Student: How does a nanobody grip a surface where acidic side chains, which prefer water or polar partners, sit beside nonpolar ones that favor burial? That is the problem at this largely helical site on S-adenosylhomocysteine hydrolase from Streptosporangium.

The target sequence is MSDGHRRAQTAIQAILRLTNLLMTGKRVAVIGHEPELAARLRAMGAQTLVADPAAALDGHRVMSEDEAVAIADLVVGATEAHLPFLRDGAIVVRAEPSEMSRKPDLYEAPGLFAGMAGVRVRDGVTGYRLGPGREVFVLDLAC

The starting nanobody, numbered sequentially rather than by an antibody scheme, is EVQLVESGGGVVQPGGSLRLSCVASRIIVSDHWMAWYRQTPGNQRDWLATISSSGRTAYADSVKGRFTVSRDNAKNTVYLQMNSLRPEDTALYYCRDVTGDYWGQGTLVTVSS

The predicted pose of the binder on its target:
């Protein structure tokens, strides 16, 4: 099985298991090159937001990554660096730790932000308070 | 193929300043989300600052008001200005291309009296 199909299956399973989110009409930002995931999310009824202009041929909404992150209800492929820019209530599936290929000693289970602790809101879901009135929810893919 | 080369690290006394540079090749930094991290031995990497492709910036609470991320598009370079340095800022500092998922090799900053 290709890695793209595996990653798409893993992300979808986590979303369905850990949330009550109905995809119909939800804005879902897909960060990085994940055409299999974007296609499946769109087939589930999501408005998929992607930065690659060629993705318009597959029916995705094309916009800059900045705009996609700012308006999304769900972001897949986010890193710590994206999180301060998310809107209140956003749900996040983190990027796989692909930096391992360049820096193997930098394996992580890093905290989401330096000096910030998440609060377990239920099994597999951690909330991070980014400021007054702004909280985001990070899904654990392994649950 | 993409290379990110950090420089500007060194030894400085508490209260001092340093400016780190991250020169990129094979990408255009203004088209990418660029970030700075740091790491001490035995600990996870800590996110410090991000500059988005549109130029928006964000900072970790531990460095707000002391560190500033910026870029110079003509030089294809991202900077981290570090002021009011403290001994706990001693670390290996990394530049990251968040969009392309590339890391530099790091530049060492030591703050000691």
């Amino acid at each position: 099985m290709s890695d793209g199909h595996r990653r798409a299956q893993t992300a979808i399973q986590a979303i369905l298991r850990l949330t009550n989110l109905l995809m119909t009409g939800k804005r879902v930002a897909v960060i990085g090159h994940e055409p299999e995931l974007a296609a499946r999310l769109r087939a589930m009824g999501a408005q998929t937001l992607v930065a690659d202009p060629a993705a318009a041929l597959d029916g995705h909404r094309v916009m800059s990554e900045d705009e996609a992150v700012a308006i999304a209800d769900l972001v897949v492929g986010a890193t710590e660096a994206h999180l301060p820019f998310l809107r209140d209530g956003a749900i996040v599936v983190r990027a796989e730790p692909s930096e391992m290929s360049r820096k193997p000693d930098l394996y992580e289970a890093p905290g989401l932000f330096a000096g910030m602790a998440g609060v377990r809101v239920r099994d597999g879901v951690t909330g991070y308070r980014l400021g007054p009135g702004r909280e985001v929810f990070v899904l654990d893919l392994a649950c | 193929e993409v290379q990110l080369v950090e420089s500007g690290g060194g030894v400085v006394q508490p209260g001092g300043s340093l400016r780190l540079s991250c020169v990129a090749s094979r990408i255009i930094v203004s088209d990418h989300w660029m970030a700075w991290y740091r790491q001490t031995p035995g600990n996870q990497r800590d996110w410090l600052a991000t500059i988005s492709s549109s130029g928006r910036t964000a900072y970790a609470d531990s460095v707000k008001g002391r560190f500033t991320v910026s870029r110079d598009n003509a030089k294809n370079t991202v900077y981290l200005q570090m002021n009011s340095l403290r001994p706990e800022d001693t670390a290996l500092y990394y530049c990251r291309d968040v969009t392309g998922d590339y890391w530099g090799q790091g530049t060492l900053v030591t703050v000691s009296s």

Tutor: Every structure and effect on binding here comes from computation, not experiment. Each step edits the baseline, the best design so far.

Student: What do W33F in CDR1 and S52T, R56S and A58S in CDR2 do?

Tutor: The calculation strongly disfavors them. In the baseline, binder Trp33 lies against target Glu65, Asp66, Val69, His82 and Phe85, and joins binder Ser52 in hydrogen bonding to Asp66. Binder Arg56 and Ala58 cover target Phe85. The variant has no reliable placement, so its contacts are unknown.

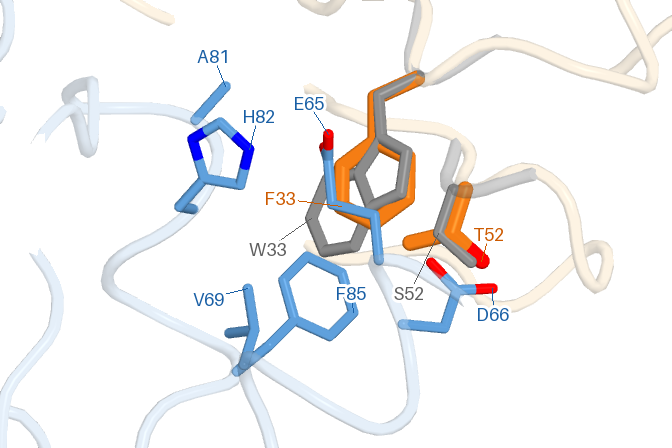
W33F and S52T overlaid on the baseline pose near target Asp66 and Phe85, with old side chains gray, new ones orange and target residues blue. The close-ups each come from a single predicted structure, whose polar contacts are dashed; the text goes by what most predictions agree on, which may be fewer bonds.

Student: And R56K and A58T, with D101V and Y102L in CDR3?

Tutor: Binding becomes far less likely, by the model, with no dependable pose. Valine cannot keep binder Asp101's hydrogen bond to target Ser98, and threonine may crowd target Pro84 and Phe85.

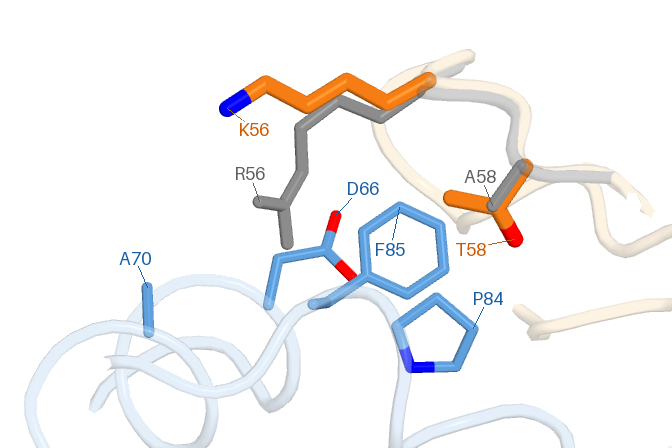
A58T and R56K overlaid on the baseline pose near target Pro84 and Phe85.

Student: What about S52D, D101I and Y102F?

Tutor: I expect a much weaker binder. Its placement is uncertain, but Asp52 would turn a hydrogen-bond donor into a negative charge beside target Asp66. Binder Tyr102 has no steady contact to lose.

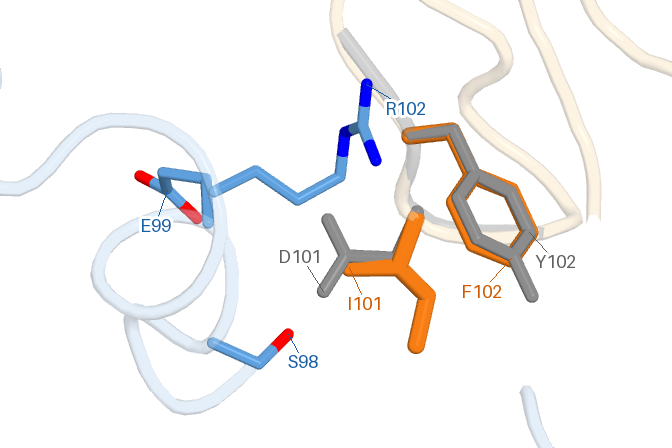
D101I and Y102F overlaid on the baseline pose near target Ser98 and Glu99.

Student: Suppose we take W33Y, S52K and, also in CDR2, T57I?

Tutor: The modelled interface deteriorates sharply, leaving no trustworthy pose. Lysine complements target Asp66 in charge, but may be too long to replace a serine bonded directly to it.

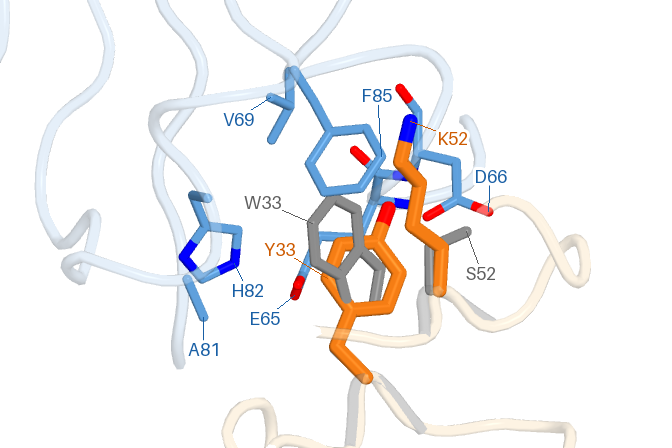
W33Y and S52K overlaid on the baseline pose near target Asp66 and His82.

Student: How about W33F, S52T, S54T and, in CDR3, T99N?

Tutor: They are heavily disfavored by the calculation, and cannot be placed reliably. Binder Ser52 and Ser54 both bond to target Asp66. Threonine keeps the hydroxyl, but its extra methyl may crowd that loop.

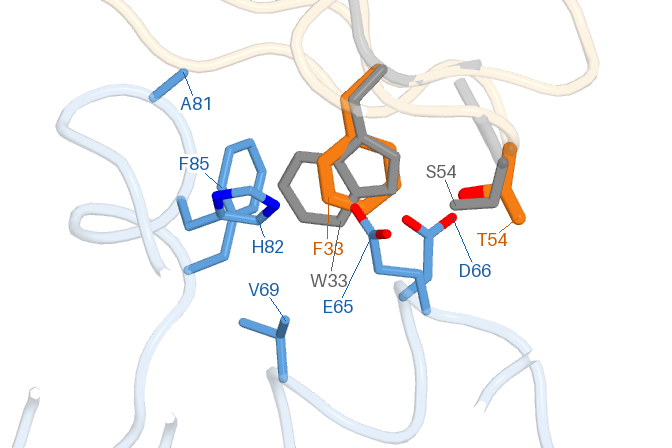
W33F and S54T overlaid on the baseline pose near target Asp66 and Val69.

Student: And W33R, T50W, S54Y and R96S?

Tutor: This variant is far less likely to bind, by the model, and its pose is unresolved. Binder Thr50, in CDR2, bonds to target Ala81's backbone and touches Phe85, so tryptophan probably lacks room. Binder Arg96, in CDR3, only grazes target Thr79.

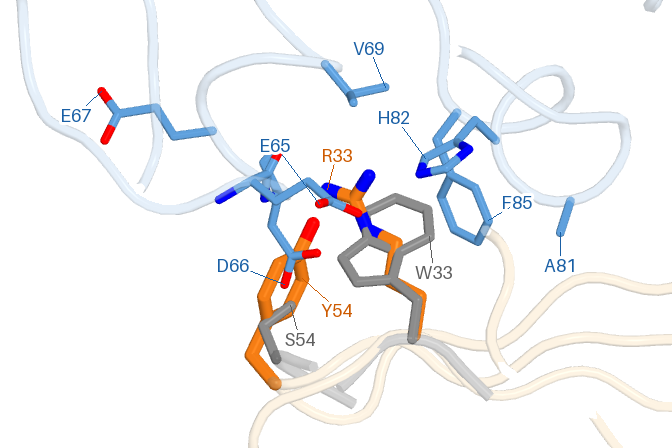
W33R and S54Y overlaid on the baseline pose near target Glu65 and Asp66.

Student: What happens with W33F, S53G, T57V and D101N?

Tutor: The modelled interface improves, and this becomes the baseline. Binder Phe33 covers the same five target residues as tryptophan, without the bond to Asp66. Gly53 also gives up a bond to Asp66, and Val57, like threonine, just brushes target Phe85. Asn101 loses the bond to target Ser98 but removes a negative charge near target Glu99. Meanwhile binder Arg96 gains a salt bridge with target Glu80. Better electrostatics may outweigh the lost bonds, though no edit is isolated.

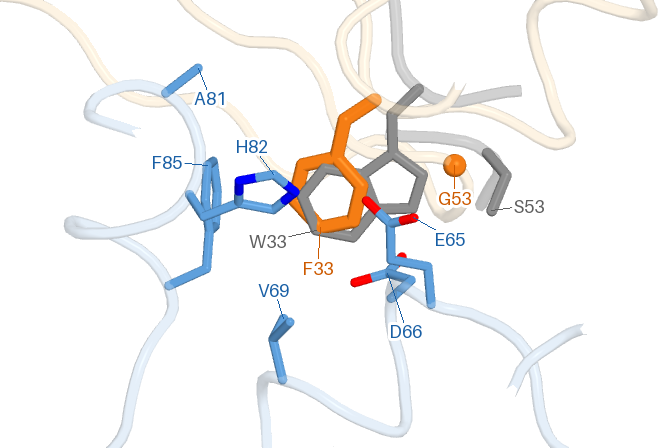
W33F and S53G near target Asp66, Val69 and Phe85.

Student: From there, what of G55F, A58G, R96G and V98M?

Tutor: A much weaker binder is expected, with no credible pose. Gly96 cannot form the bridge to target Glu80, and methionine lengthens the CDR3 side chain resting on target Ala81. Glycines at 58 and 96 might also loosen the binder.

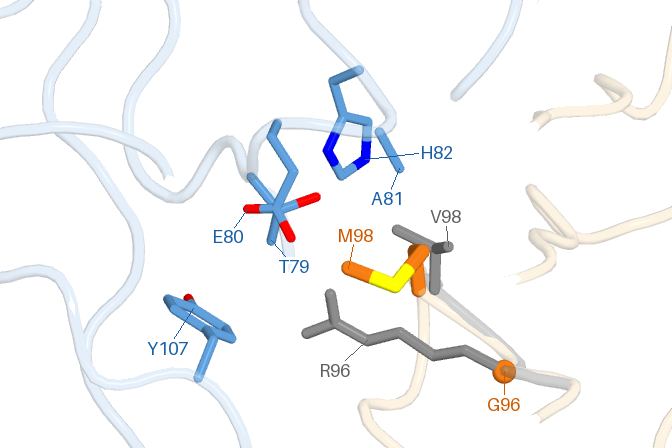
V98M and R96G overlaid on the baseline pose near target Glu80 and Ala81.

Student: And G53K, S54N and R56M, all in CDR2?

Tutor: The calculation disfavors them. Binder Lys53 bonds to target Asp66 through its backbone, and Asn54 keeps serine's bonds. Met56 still touches target Phe85 but loses the salt bridge and backbone bond that this baseline's arginine makes with Asp66, which may contribute.

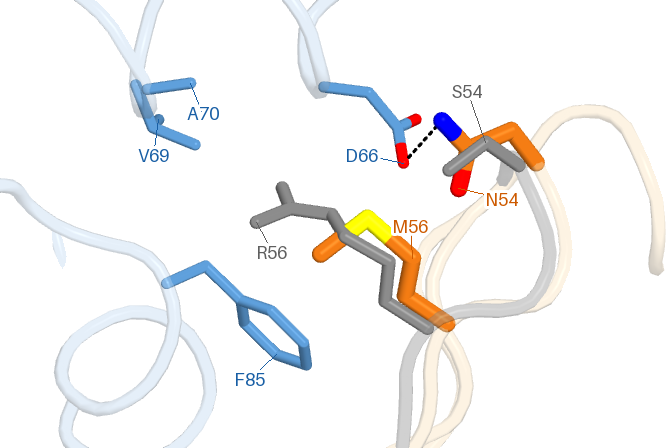
R56M and S54N near target Asp66 and Phe85.

Student: What about G53Q, S54G, R56N and A58Q?

Tutor: Binding is much less likely, by the model, and no pose is convincing. The edits remove a hydroxyl and a positive charge facing target Asp66, while glutamine may be too large beside target Pro84.

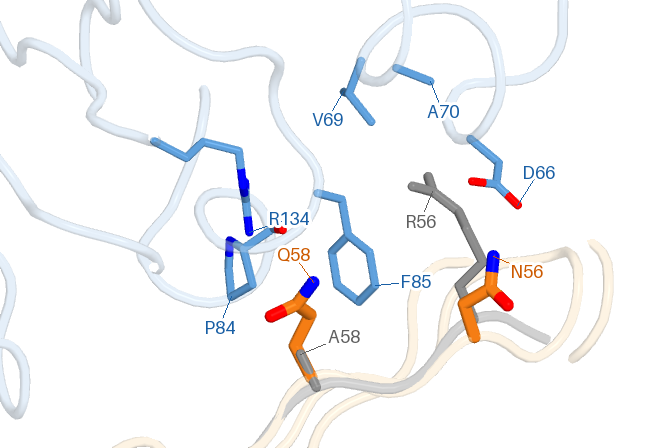
R56N and A58Q overlaid on the baseline pose near target Asp66, Pro84 and Phe85.

Student: How do R56K, V57I and V98A fare?

Tutor: They are expected to make a stronger binder, and become the baseline. Binder Lys56 touches target Phe85 but loses the bonds to Asp66, so that salt bridge is dispensable here. Ile57 stays peripheral. Ala98 meets target Thr79 instead of Ala81, binder Arg96 also settles against Thr79, and binder Asn101 bonds to target Glu96's backbone. Perhaps the smaller alanine lets CDR3 sit closer.

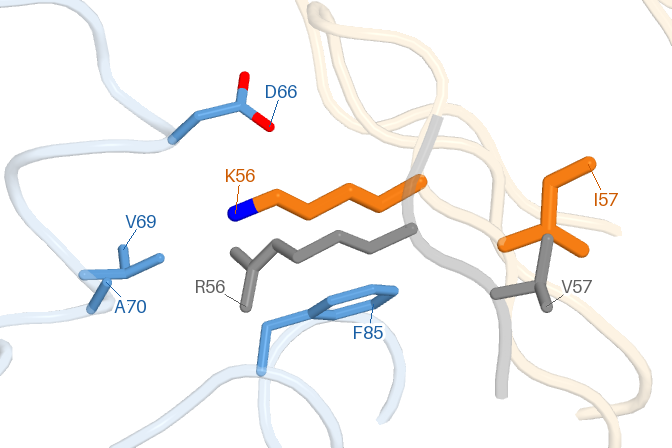
R56K and V57I near target Asp66 and Phe85.

Student: Suppose I57T, A98V and N101D restore those starting residues?

Tutor: The modelled interface deteriorates greatly, and the pose becomes uncertain. Aspartate lacks the amide that can donate a bond to target Glu96's backbone, and returns negative charge to an acidic region. Valine may also disturb the fit at target Thr79.

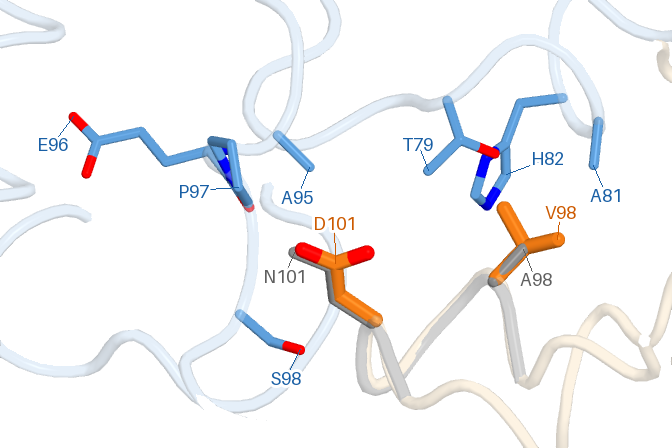
A98V and N101D overlaid on the baseline pose near target Thr79 and Glu96.

Student: And S52G, G53E, S54P and K56R?

Tutor: That set is strongly disfavored by the calculation, with no reliable pose. Binder residues 52 to 54 all bond to target Asp66 in this baseline. Glycine removes a hydroxyl, proline a hydroxyl and a backbone donor, and glutamate could repel the acid.

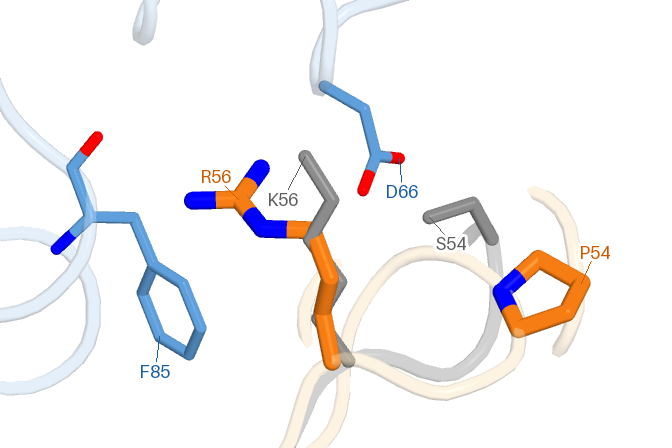
K56R and S54P overlaid on the baseline pose near target Asp66 and Phe85.

Student: What of G53S, K56S, A58G and N101D?

Tutor: I expect far weaker binding, and the placement is unclear. Shortening binder residues 56 and 58 would uncover target Phe85, while Asp101 again threatens the bond to target Glu96.

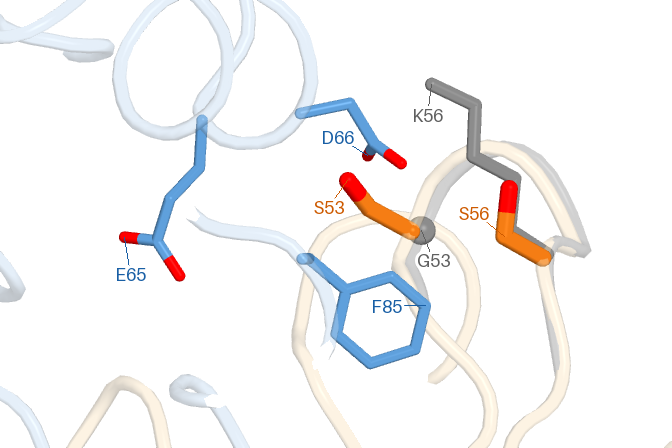
G53S and K56S overlaid on the baseline pose near target Asp66 and Phe85.

Student: And G53Y, K56E and N101M?

Tutor: By the model, this variant is much less likely to bind. Its contacts are unknown, but Glu56 would put negative charge near target Asp66, and methionine has no side-chain donor for target Glu96.

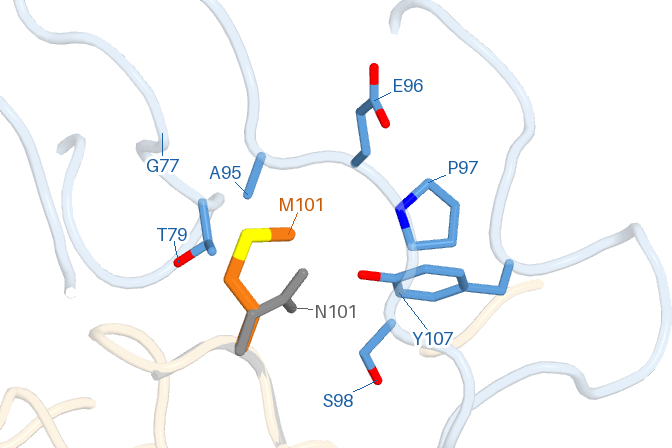
N101M overlaid on the baseline pose near target Glu96 and Ser98.

Student: What about F33W, K56R, I57T and A98V?

Tutor: The modelled interface deteriorates markedly. Binder Trp33 regains its bond to target Asp66, Arg56 touches only target Phe85, and Val98 returns to target Ala81. The pose shifts, and binder Arg96, Thr99 and Asn101 lose contacts with target Thr79, Glu65 and Glu96, respectively. The added bulk may displace CDR3 at a cost that one hydrogen bond cannot repay.

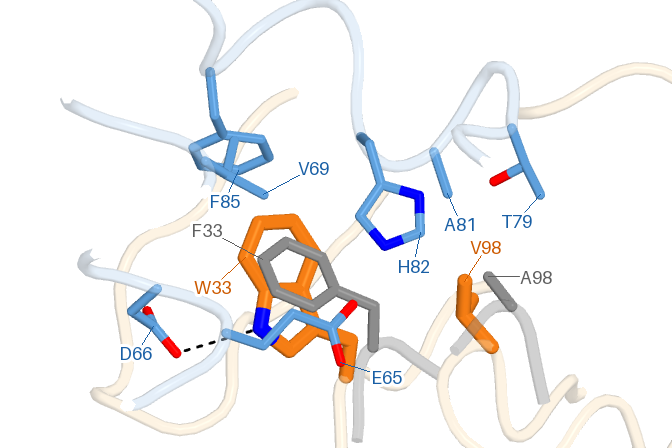
F33W and A98V near target Asp66, Thr79 and Ala81.

Student: How about D31S in CDR1, with S54A, K56R and I57L?

Tutor: The calculation favors them, giving a new baseline. Binder Arg56 now forms a salt bridge with target Asp66 and bonds to its backbone while covering target Phe85. Ala54 loses the hydroxyl but keeps its backbone bond and close contact with Asp66. Leu57 only skims Phe85, and position 31 has no steady contact before or after. Arginine plausibly helps, though its effect is not isolated.

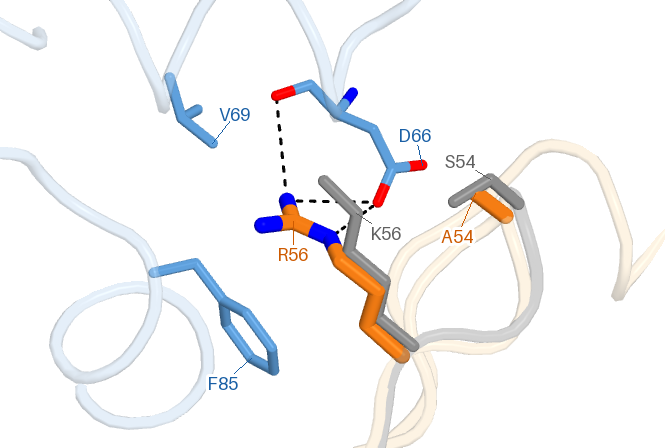
K56R and S54A near target Asp66 and Phe85.

Student: And F33K, T50L, A54E and L57Y?

Tutor: A far weaker binder is expected, with no dependable pose. Lysine removes the ring lying against target Val69, His82 and Phe85, leucine cannot bond to target Ala81's backbone, and glutamate would confront target Asp66.

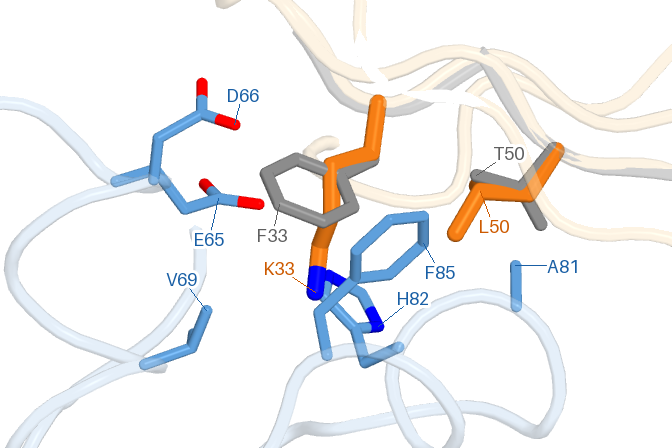
F33K and T50L overlaid on the baseline pose near target Ala81, His82 and Phe85.

Student: Which design is best overall?

Tutor: The one carrying D31S, W33F, S53G, S54A, T57L, V98A and D101N. It has a confidently modelled interface and is predicted to bind far better than the start.

Its sequence is EVQLVESGGGVVQPGGSLRLSCVASRIIVSSHFMAWYRQTPGNQRDWLATISGAGRLAYADSVKGRFTVSRDNAKNTVYLQMNSLRPEDTALYYCRDATGNYWGQGTLVTVSS

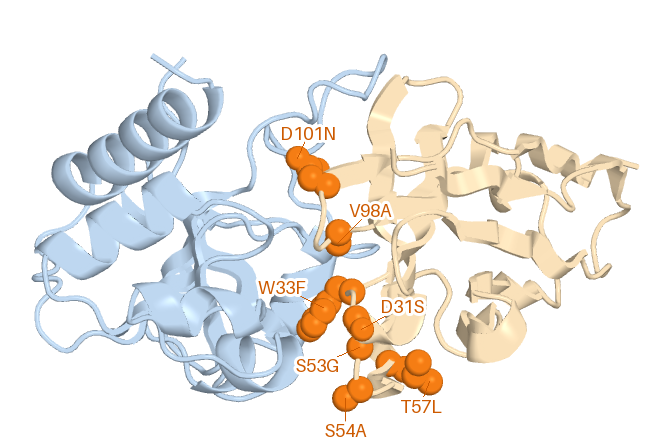
The whole final complex, with the target pale blue, the binder pale orange and side chains that differ from the start as orange spheres.

Student: So what does this target want?

Tutor: The predictions favor surrounding target Asp66 with donors: binder Ser52's hydroxyl, the backbones of small residues at 53 and 54, and Arg56. The nonpolar patch around target Val69, Ala81, Pro84 and Phe85 suits binder Phe33, Thr50, Ala58 and framework Trp47.

In CDR3, they favor Arg96 against target Glu80, which binder Tyr37 also bonds, a small Ala98 at target Thr79, Thr99 at target Glu65, and neutral Asn101 at target Glu96's backbone.

They argue against acids facing Asp66 or at binder position 101, bulk at 50, 52 or 58, and stripping away the cover on Phe85. Because the edits come in groups, these preferences are inferences from combinations.